# Shaping a nanobody against an archaeal transcriptional regulator

The starting design is a 119-residue nanobody, and its target is a transcriptional regulator from Archaea. All structures and binding effects described here are computed, not measured.

Target sequence: MPWDEISYTVASKTRKSVVLKLTVPRTPTFLANNLKINLANISRALTELEEKGIVECLTPDQRVGKIYSLTKKGNEVISTIKTMEET

Starting nanobody: QVQLVESGGGLVQPGGSLRLSCAASGSISSLNLVGWYRQAPGEQRESVASMFRNGKTDYADSVKGRFTISRDNAKNTVALQMNSLKPEDTAVYYCHAALIAGGKLYKYWGQGTQVTVSS

Backbone model:
Amino acid sequence: MPWDEISYTVASKTRKSVVLKLTVPRTPTFLANNLKINLANISRALTELEEKGIVECLTPDQRVGKIYSLTKKGNEVISTIKTMEET
Amino acid sequence: QVQLVESGGGLVQPGGSLRLSCAASGSISSLNLVGWYRQAPGEQRESVASMFRNGKTDYADSVKGRFTISRDNAKNTVALQMNSLKPEDTAVYYCHAALIAGGKLYKYWGQGTQVTVSS
Repeated sequence: MPWDEISYTVASKTRKSVVLKLTVPRTPTFLANNLKINLANISRALTELEEKGIVECLTPDQRVGKIYSLTKKGNEVISTIKTMEET
Repeated sequence: QVQLVESGGGLVQPGGSLRLSCAASGSISSLNLVGWYRQAPGEQRESVASMFRNGKTDYADSVKGRFTISRDNAKNTVALQMNSLKPEDTAVYYCHAALIAGGKLYKYWGQGTQVTVSS
């Protein structure tokens, strides 16, 4: 299990919320509006998650409207968190 | 804060059985996951069997159908029944648990118990 990435994700409410929403590729603007979290915090969470290999930018050459998705590791992380929290 | 102590390891012939037990000092019913890992010399530690709080289990492909994880919340123990043992099962077996609380992941490990499968 990707314990370090699981720990990193649950340690931030914003990181966890972003990961849960990225089962479909999304822009930072969509995430900010949908989660009701300011864009700066969304952008910071995406950068942090990308550095850990949990998310990836599908459009790295764009300056605006970047599209993010979960990596294979990111899908494993969120699947495990969901199962651990089920009662 | 949770302490885990394994027992039941030993030497067994191929095709034999062993039952590992893990006693916990804290309540295991509140843990999000309990399970067993193993490590053979020169190998990375690998997950063998896990049980989530909701009762869902997960097994390594190499042990599926031969090993069974169980828990007894009243006795505060986790067990691994190991049947049809093979030399490849030789390793140190570790009891393991995980808890997500207050935005933190806590991991707990026992000290390990040796299992040796040899003719």

Numbering runs sequentially along each chain, without an antibody scheme.

The nanobody sits across both ends of the target chain. Its Leu33 (CDR1) and His96, Ala98, Leu105 and Lys107 (CDR3) surround target Trp3, to which framework Tyr37 hydrogen-bonds. Binder Asn32, Phe52 and Ile100 meet target Met84, and Asn32 also hydrogen-bonds to that residue's backbone.

Every swap is in the nanobody. Each round is made from, and compared with, the parent sequence, meaning the best design so far.

## Round 1: Asn54→Arg

Problem: Does Asn54→Arg help or hurt predicted binding?

Solution: It helps. In CDR2, Asn54 touches and hydrogen-bonds to target Glu86. Arginine gives up that bond but lies along both Glu86 and Thr87, bonding to the Thr87 backbone. Its reach and positive charge probably suit this acidic tail. Arg54 enters the parent sequence.

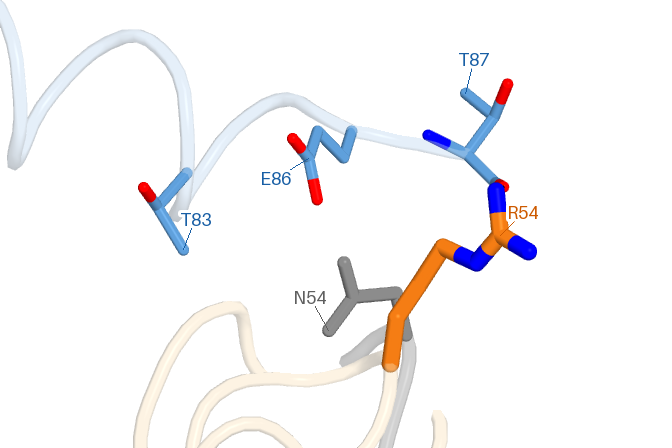
Asn54→Arg beside target Thr83, Glu86 and Thr87, with the old side chain gray, the new one orange and target residues blue. In every panel, a dashed line is a polar contact in that particular model; the discussion ignores those that don't recur across predictions.

## Round 2: Arg54→Asn/Asp58→Lys

Problem: Is modelled binding impaired by Arg54→Asn/Asp58→Lys?

Solution: Yes, it is impaired. Asn54 regains its bond to target Glu86 but cannot reach Thr87. Also in CDR2, Asp58 grazes target Met1, whereas lysine finds no lasting partner. Undoing the previous gain could explain the drop, leaving lysine's effect unclear. Neither swap stays.

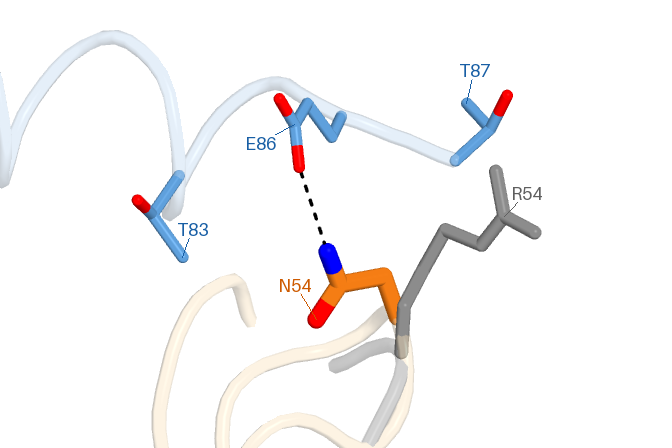
Arg54→Asn near target Thr83, Glu86 and Thr87.

## Round 3: Lys56→Phe

Problem: Tell me if Lys56→Phe compromises predicted binding.

Solution: It does. Lys56 in CDR2 rests against target Thr83, which phenylalanine only brushes. Binder Ile100 picks up target Val10, but that does not compensate. A flexible chain seems to fit beside this small polar residue better than a rigid ring. Lys56 stays.

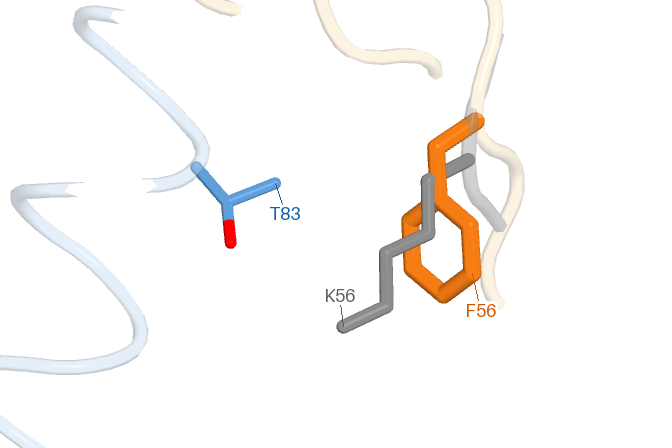
Lys56→Phe next to target Thr83.

## Round 4: Phe52→Tyr

Problem: Does Phe52→Tyr reduce computed binding to the target?

Solution: No, binding holds about level. Phe52 in CDR2 covers target Met1, Thr83 and Met84, and tyrosine keeps the last two. The added hydroxyl appears tolerated but forms no hydrogen bond to the target. The parent sequence keeps Phe52.

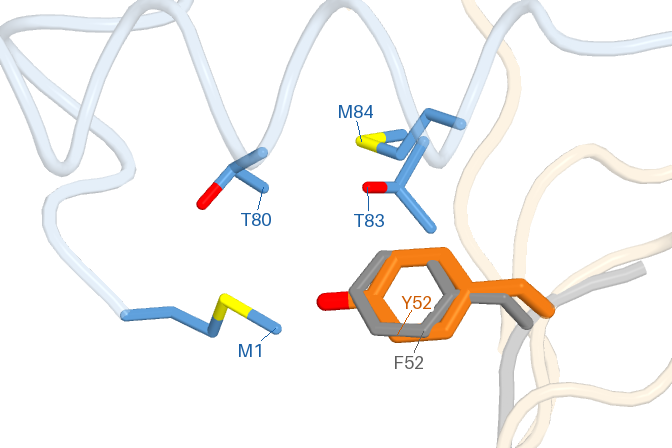
Phe52→Tyr among target Met1, Thr80, Thr83 and Met84.

## Round 5: Asp58→Glu

Problem: How does the Asp58→Glu variant compare with the parent sequence in predicted affinity?

Solution: It matches closely. Both acidic side chains only skim target Met1, so the extra length seems to gain nothing at the edge of the interface. Asp58 remains.

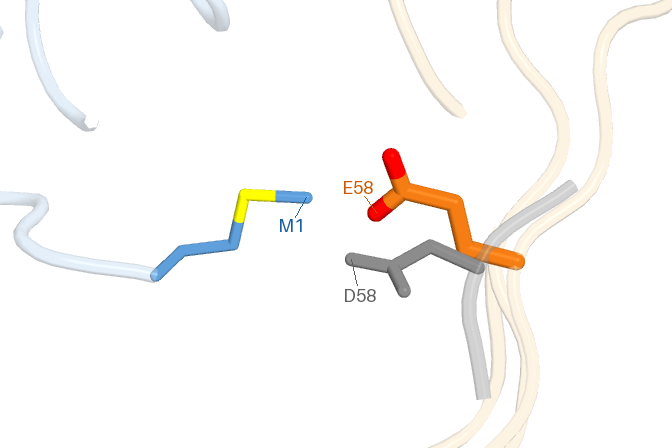
Asp58→Glu near target Met1.

## Round 6: Leu33→Val

Problem: In the model, does Leu33→Val help or hurt binding?

Solution: Neither. Leucine and valine both sit against target Trp3, suggesting that a smaller hydrophobic side chain is enough at this CDR1 position. With no gain, Leu33 is kept.

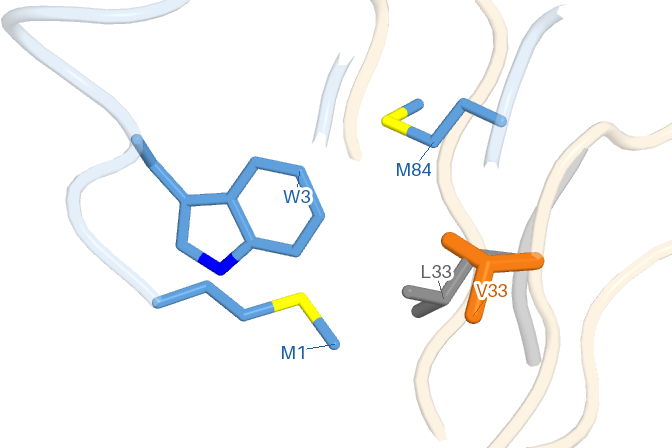
Leu33→Val with target Met1, Trp3 and Met84.

## Round 7: Lys56→Ala/Ile100→Leu

Problem: Is predicted binding impaired by Lys56→Ala/Ile100→Leu?

Solution: Yes, it is weaker. Alanine retains only a trace of lysine's contact with target Thr83. In CDR3, leucine at 100 meets target Val10 and Glu85 instead of Met84. Either loss could matter, although the first echoes round 3. The pair is dropped.

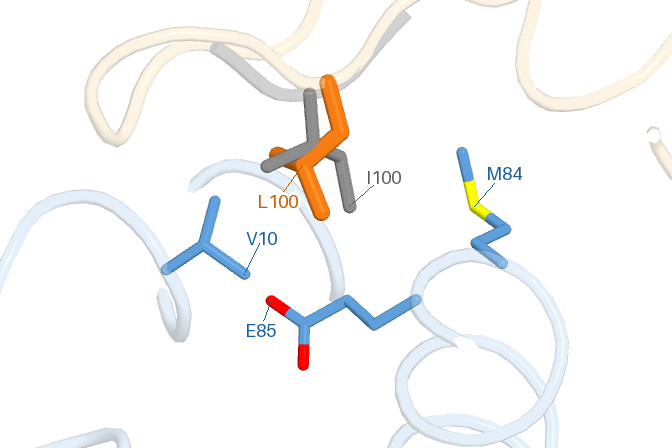
Ile100→Leu among target Val10, Met84 and Glu85.

## Round 8: Leu105→Tyr

Problem: Tell me if Leu105→Tyr compromises binding in the model.

Solution: Yes, binding suffers. Leu105 lies against target Trp3 and Ser7. Tyrosine instead reaches Ile6, Val10, Met84 and Glu85, hydrogen-bonding to the last. Binder Ile100 also gains Glu85, while binder Asn32 loses its snug fit against Met84. The new contacts apparently cannot replace those surrendered around Trp3 and Met84. Leu105 stays.

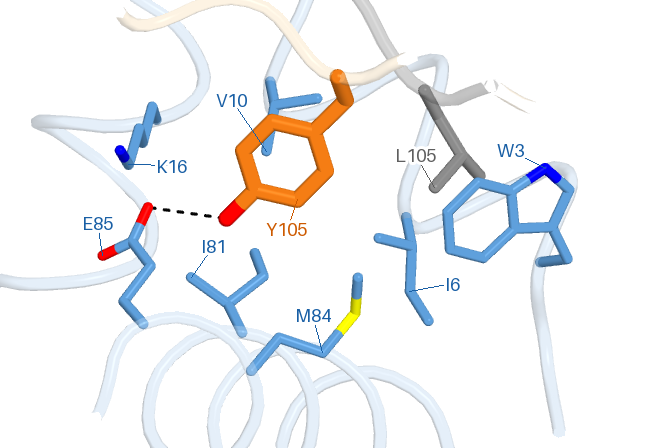
Leu105→Tyr amid target residues including Trp3, Ile6, Val10, Met84 and Glu85.

## Round 9: Ser50→Lys/Arg54→Asn

Problem: Does Ser50→Lys/Arg54→Asn reduce predicted binding?

Solution: Yes, it reduces it. Lysine at 50 in CDR2 firms up serine's faint contact with target Met1, and binder Arg53 gains a hydrogen bond to the target's Glu85 backbone. However, Asn54 again bonds to Glu86 and abandons Thr87, the likely cost given round 1. The parent sequence is unchanged.

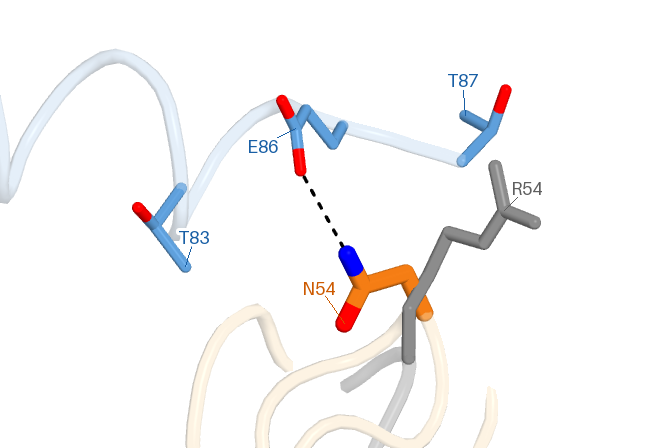
Arg54→Asn alongside target Thr83, Glu86 and Thr87.

## Round 10: Ala98→Ile/Ile100→Arg

Problem: How does the Ala98→Ile/Ile100→Arg variant compare with the parent sequence in computed affinity?

Solution: It falls far short, and the nanobody cannot be placed reliably. In the parent sequence, Ala98 touches target Trp3 and Ile100 touches Met84. Isoleucine may crowd the tryptophan, or arginine may bring charge into a greasy patch, but the pair does not separate these possibilities. Both are discarded.

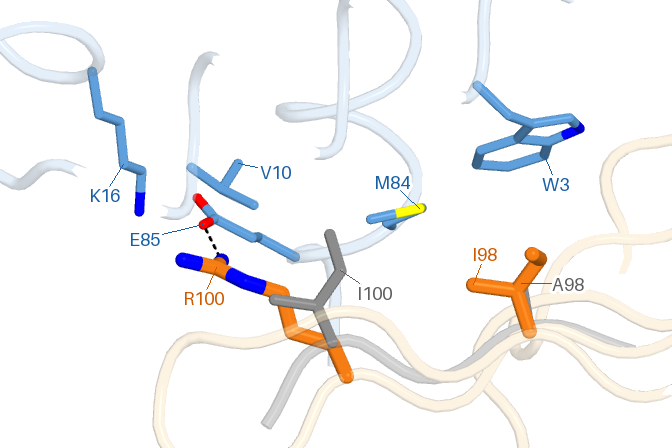
Ala98→Ile/Ile100→Arg with target Trp3, Val10, Lys16, Met84 and Glu85.

## Round 11: Phe52→Val/Leu105→Ile

Problem: Does Phe52→Val/Leu105→Ile help or hurt modelled binding?

Solution: It hurts badly, leaving no trustworthy arrangement to inspect. The swaps replace the ring over target Met1, Thr83 and Met84 and the leucine beside Trp3 and Ser7. Both new residues branch close to the backbone, which may fit poorly despite their hydrophobicity. Neither is kept.

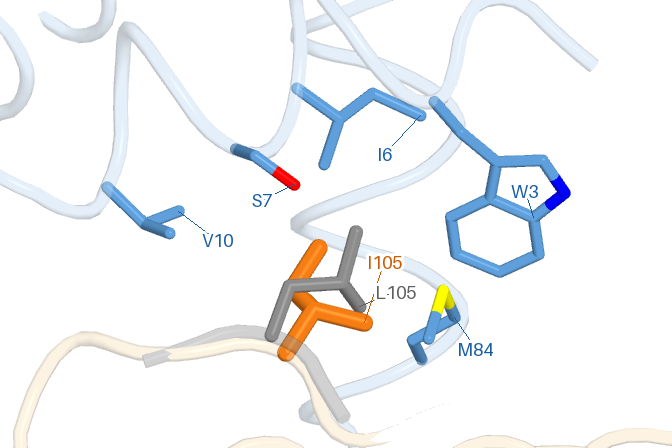
Leu105→Ile near target Trp3, Ile6, Ser7, Val10 and Met84.

## Round 12: Leu33→Ile/Phe52→His

Problem: Is computed binding impaired by Leu33→Ile/Phe52→His?

Solution: Yes, severely, and the binding position becomes uncertain. Leu33 normally meets target Trp3, and Phe52 meets Met1, Thr83 and Met84. Since valine is tolerated at 33, suspicion leans toward the polar histidine ring between the methionines, though that is unproven. The parent sequence stands.

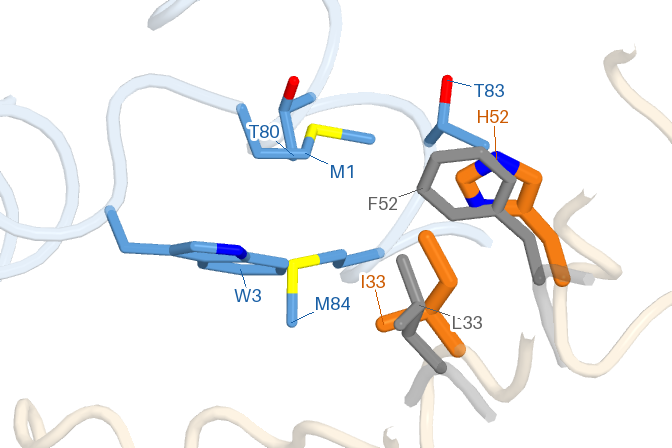
Leu33→Ile/Phe52→His with target Met1, Trp3, Thr80, Thr83 and Met84.

## Round 13: Phe52→Leu/Leu105→Ile

Problem: Tell me if Phe52→Leu/Leu105→Ile compromises predicted binding.

Solution: Yes, greatly. Again no dependable complex emerges to show what becomes of the contacts around target Met84 and Trp3. Ile105 is shared with round 11, making it a suspect, but both variants also lose Phe52. These swaps are set aside.

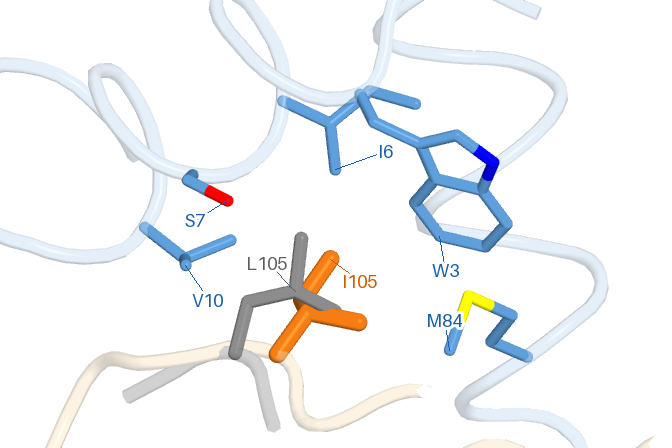
Leu105→Ile beside target Trp3, Ile6, Ser7, Val10 and Met84.

## Round 14: Phe52→Ser/Lys107→Arg

Problem: Does Phe52→Ser/Lys107→Arg reduce modelled binding?

Solution: No, it increases it. Serine loses target Met1 and Met84 and only grazes Thr83. Arg107 in CDR3 lies against target Trp3, as lysine does, and binder Ile100 gains Val10. The contacts do not readily explain the improvement. Arginine's flat, charged end may suit the tryptophan ring, but neither swap is tested alone. Evidently the model does not require a ring at 52. Both swaps carry forward.

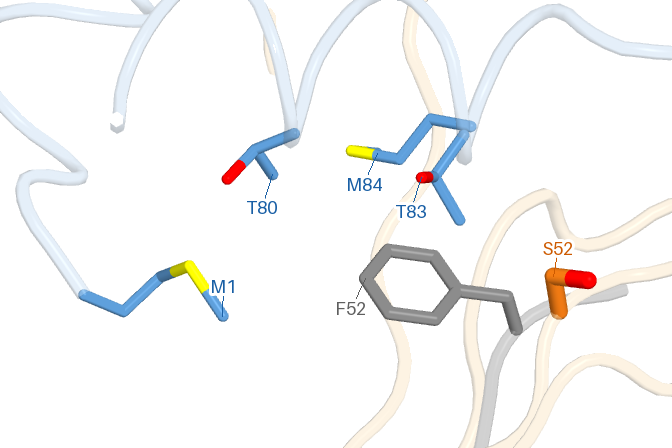
Phe52→Ser among target Met1, Thr80, Thr83 and Met84.

## Round 15: Ser52→Phe/Gly103→Pro

Problem: How does the Ser52→Phe/Gly103→Pro variant compare with the parent sequence in predicted affinity?

Solution: It outperforms it. Where serine hardly reaches target Thr83, phenylalanine covers Met1, Thr80, Thr83 and Met84. In CDR3, Gly103 only skims target Val10 and Ala11, while proline settles against Ala11 and may stiffen the loop. Either or both could supply the gain. Both join Arg54 and Arg107 in the parent sequence.

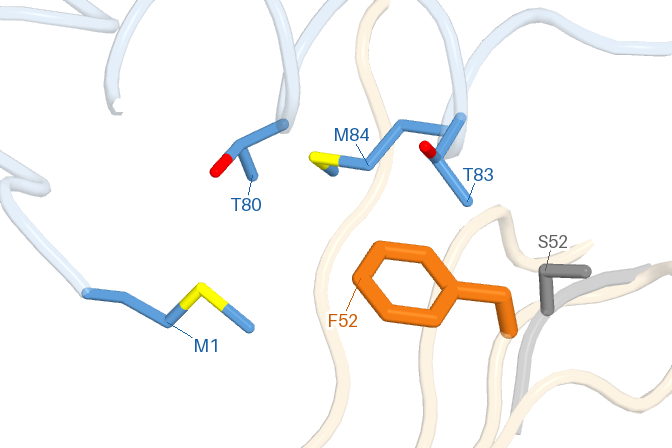
Ser52→Phe facing target Met1, Thr80, Thr83 and Met84.

## Round 16: Leu33→Ile/Pro103→Leu

Problem: Does Leu33→Ile/Pro103→Leu help or hurt predicted binding?

Solution: Neither. Isoleucine keeps target Trp3 and trades Met1 for Met84. Leucine at 103 keeps target Ala11 and adds Lys13. Both positions seem to accept other hydrophobic shapes, which also points toward His52 as the trouble in round 12. The parent sequence is retained.

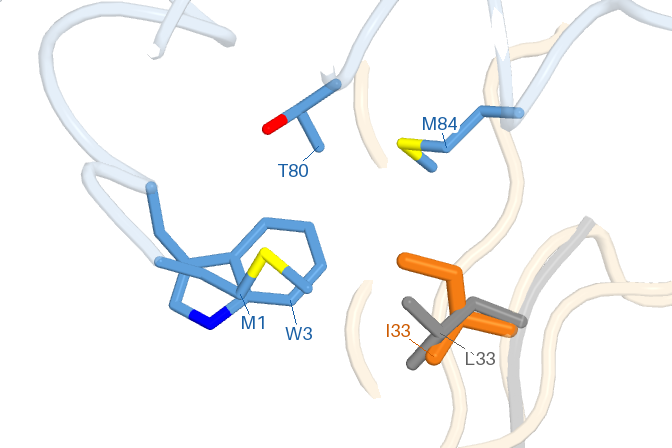
Leu33→Ile with target Met1, Trp3, Thr80 and Met84.

## The final design

The best design comes from round 15 and differs from the start by Asn54→Arg/Gly103→Pro/Lys107→Arg. It is predicted to bind far better, with a confidently modelled interface in which binder Arg53 also hydrogen-bonds to the target's Glu86 backbone.

Final nanobody: QVQLVESGGGLVQPGGSLRLSCAASGSISSLNLVGWYRQAPGEQRESVASMFRRGKTDYADSVKGRFTISRDNAKNTVALQMNSLKPEDTAVYYCHAALIAGPKLYRYWGQGTQVTVSS

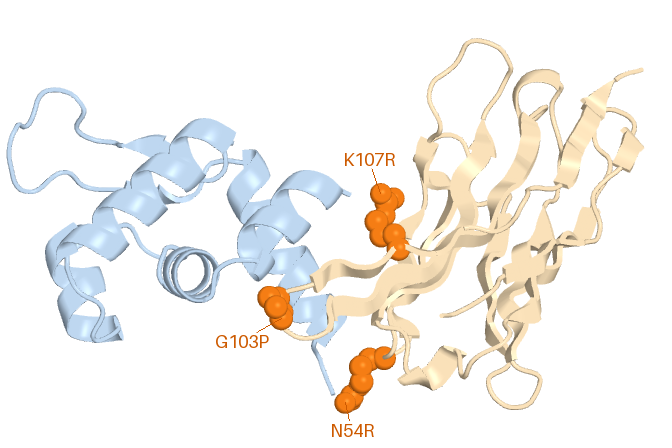
The final complex, with the target pale blue, the nanobody pale orange and side chains that differ from the start as orange spheres.

## What this target wants

The predictions favor enclosing target Trp3 with binder Leu33, His96, Ala98, Leu105 and Arg107, plus the hydrogen bond from Tyr37. Position 33 accepts valine, and isoleucine in at least one pairing, while 105 is safest as leucine.

Around target Met84, they favor keeping binder Asn32 and Ile100. Phenylalanine at 52 gives the broadest coverage, although tyrosine does about as well and serine works alongside Arg107.

At the target's Glu86 and Thr87, they favor a long, positive arginine at binder position 54, the only gain isolated by a single swap. Binder Lys56 suits target Thr83, and proline or leucine at 103 suits target Ala11.

They disfavor returning to Asn54, placing phenylalanine at 56 or placing tyrosine at 105. The steepest predicted losses come from Ile98 with Arg100, Ile105 with Val52 or Leu52, and His52 with Ile33, so those combinations are the first to avoid.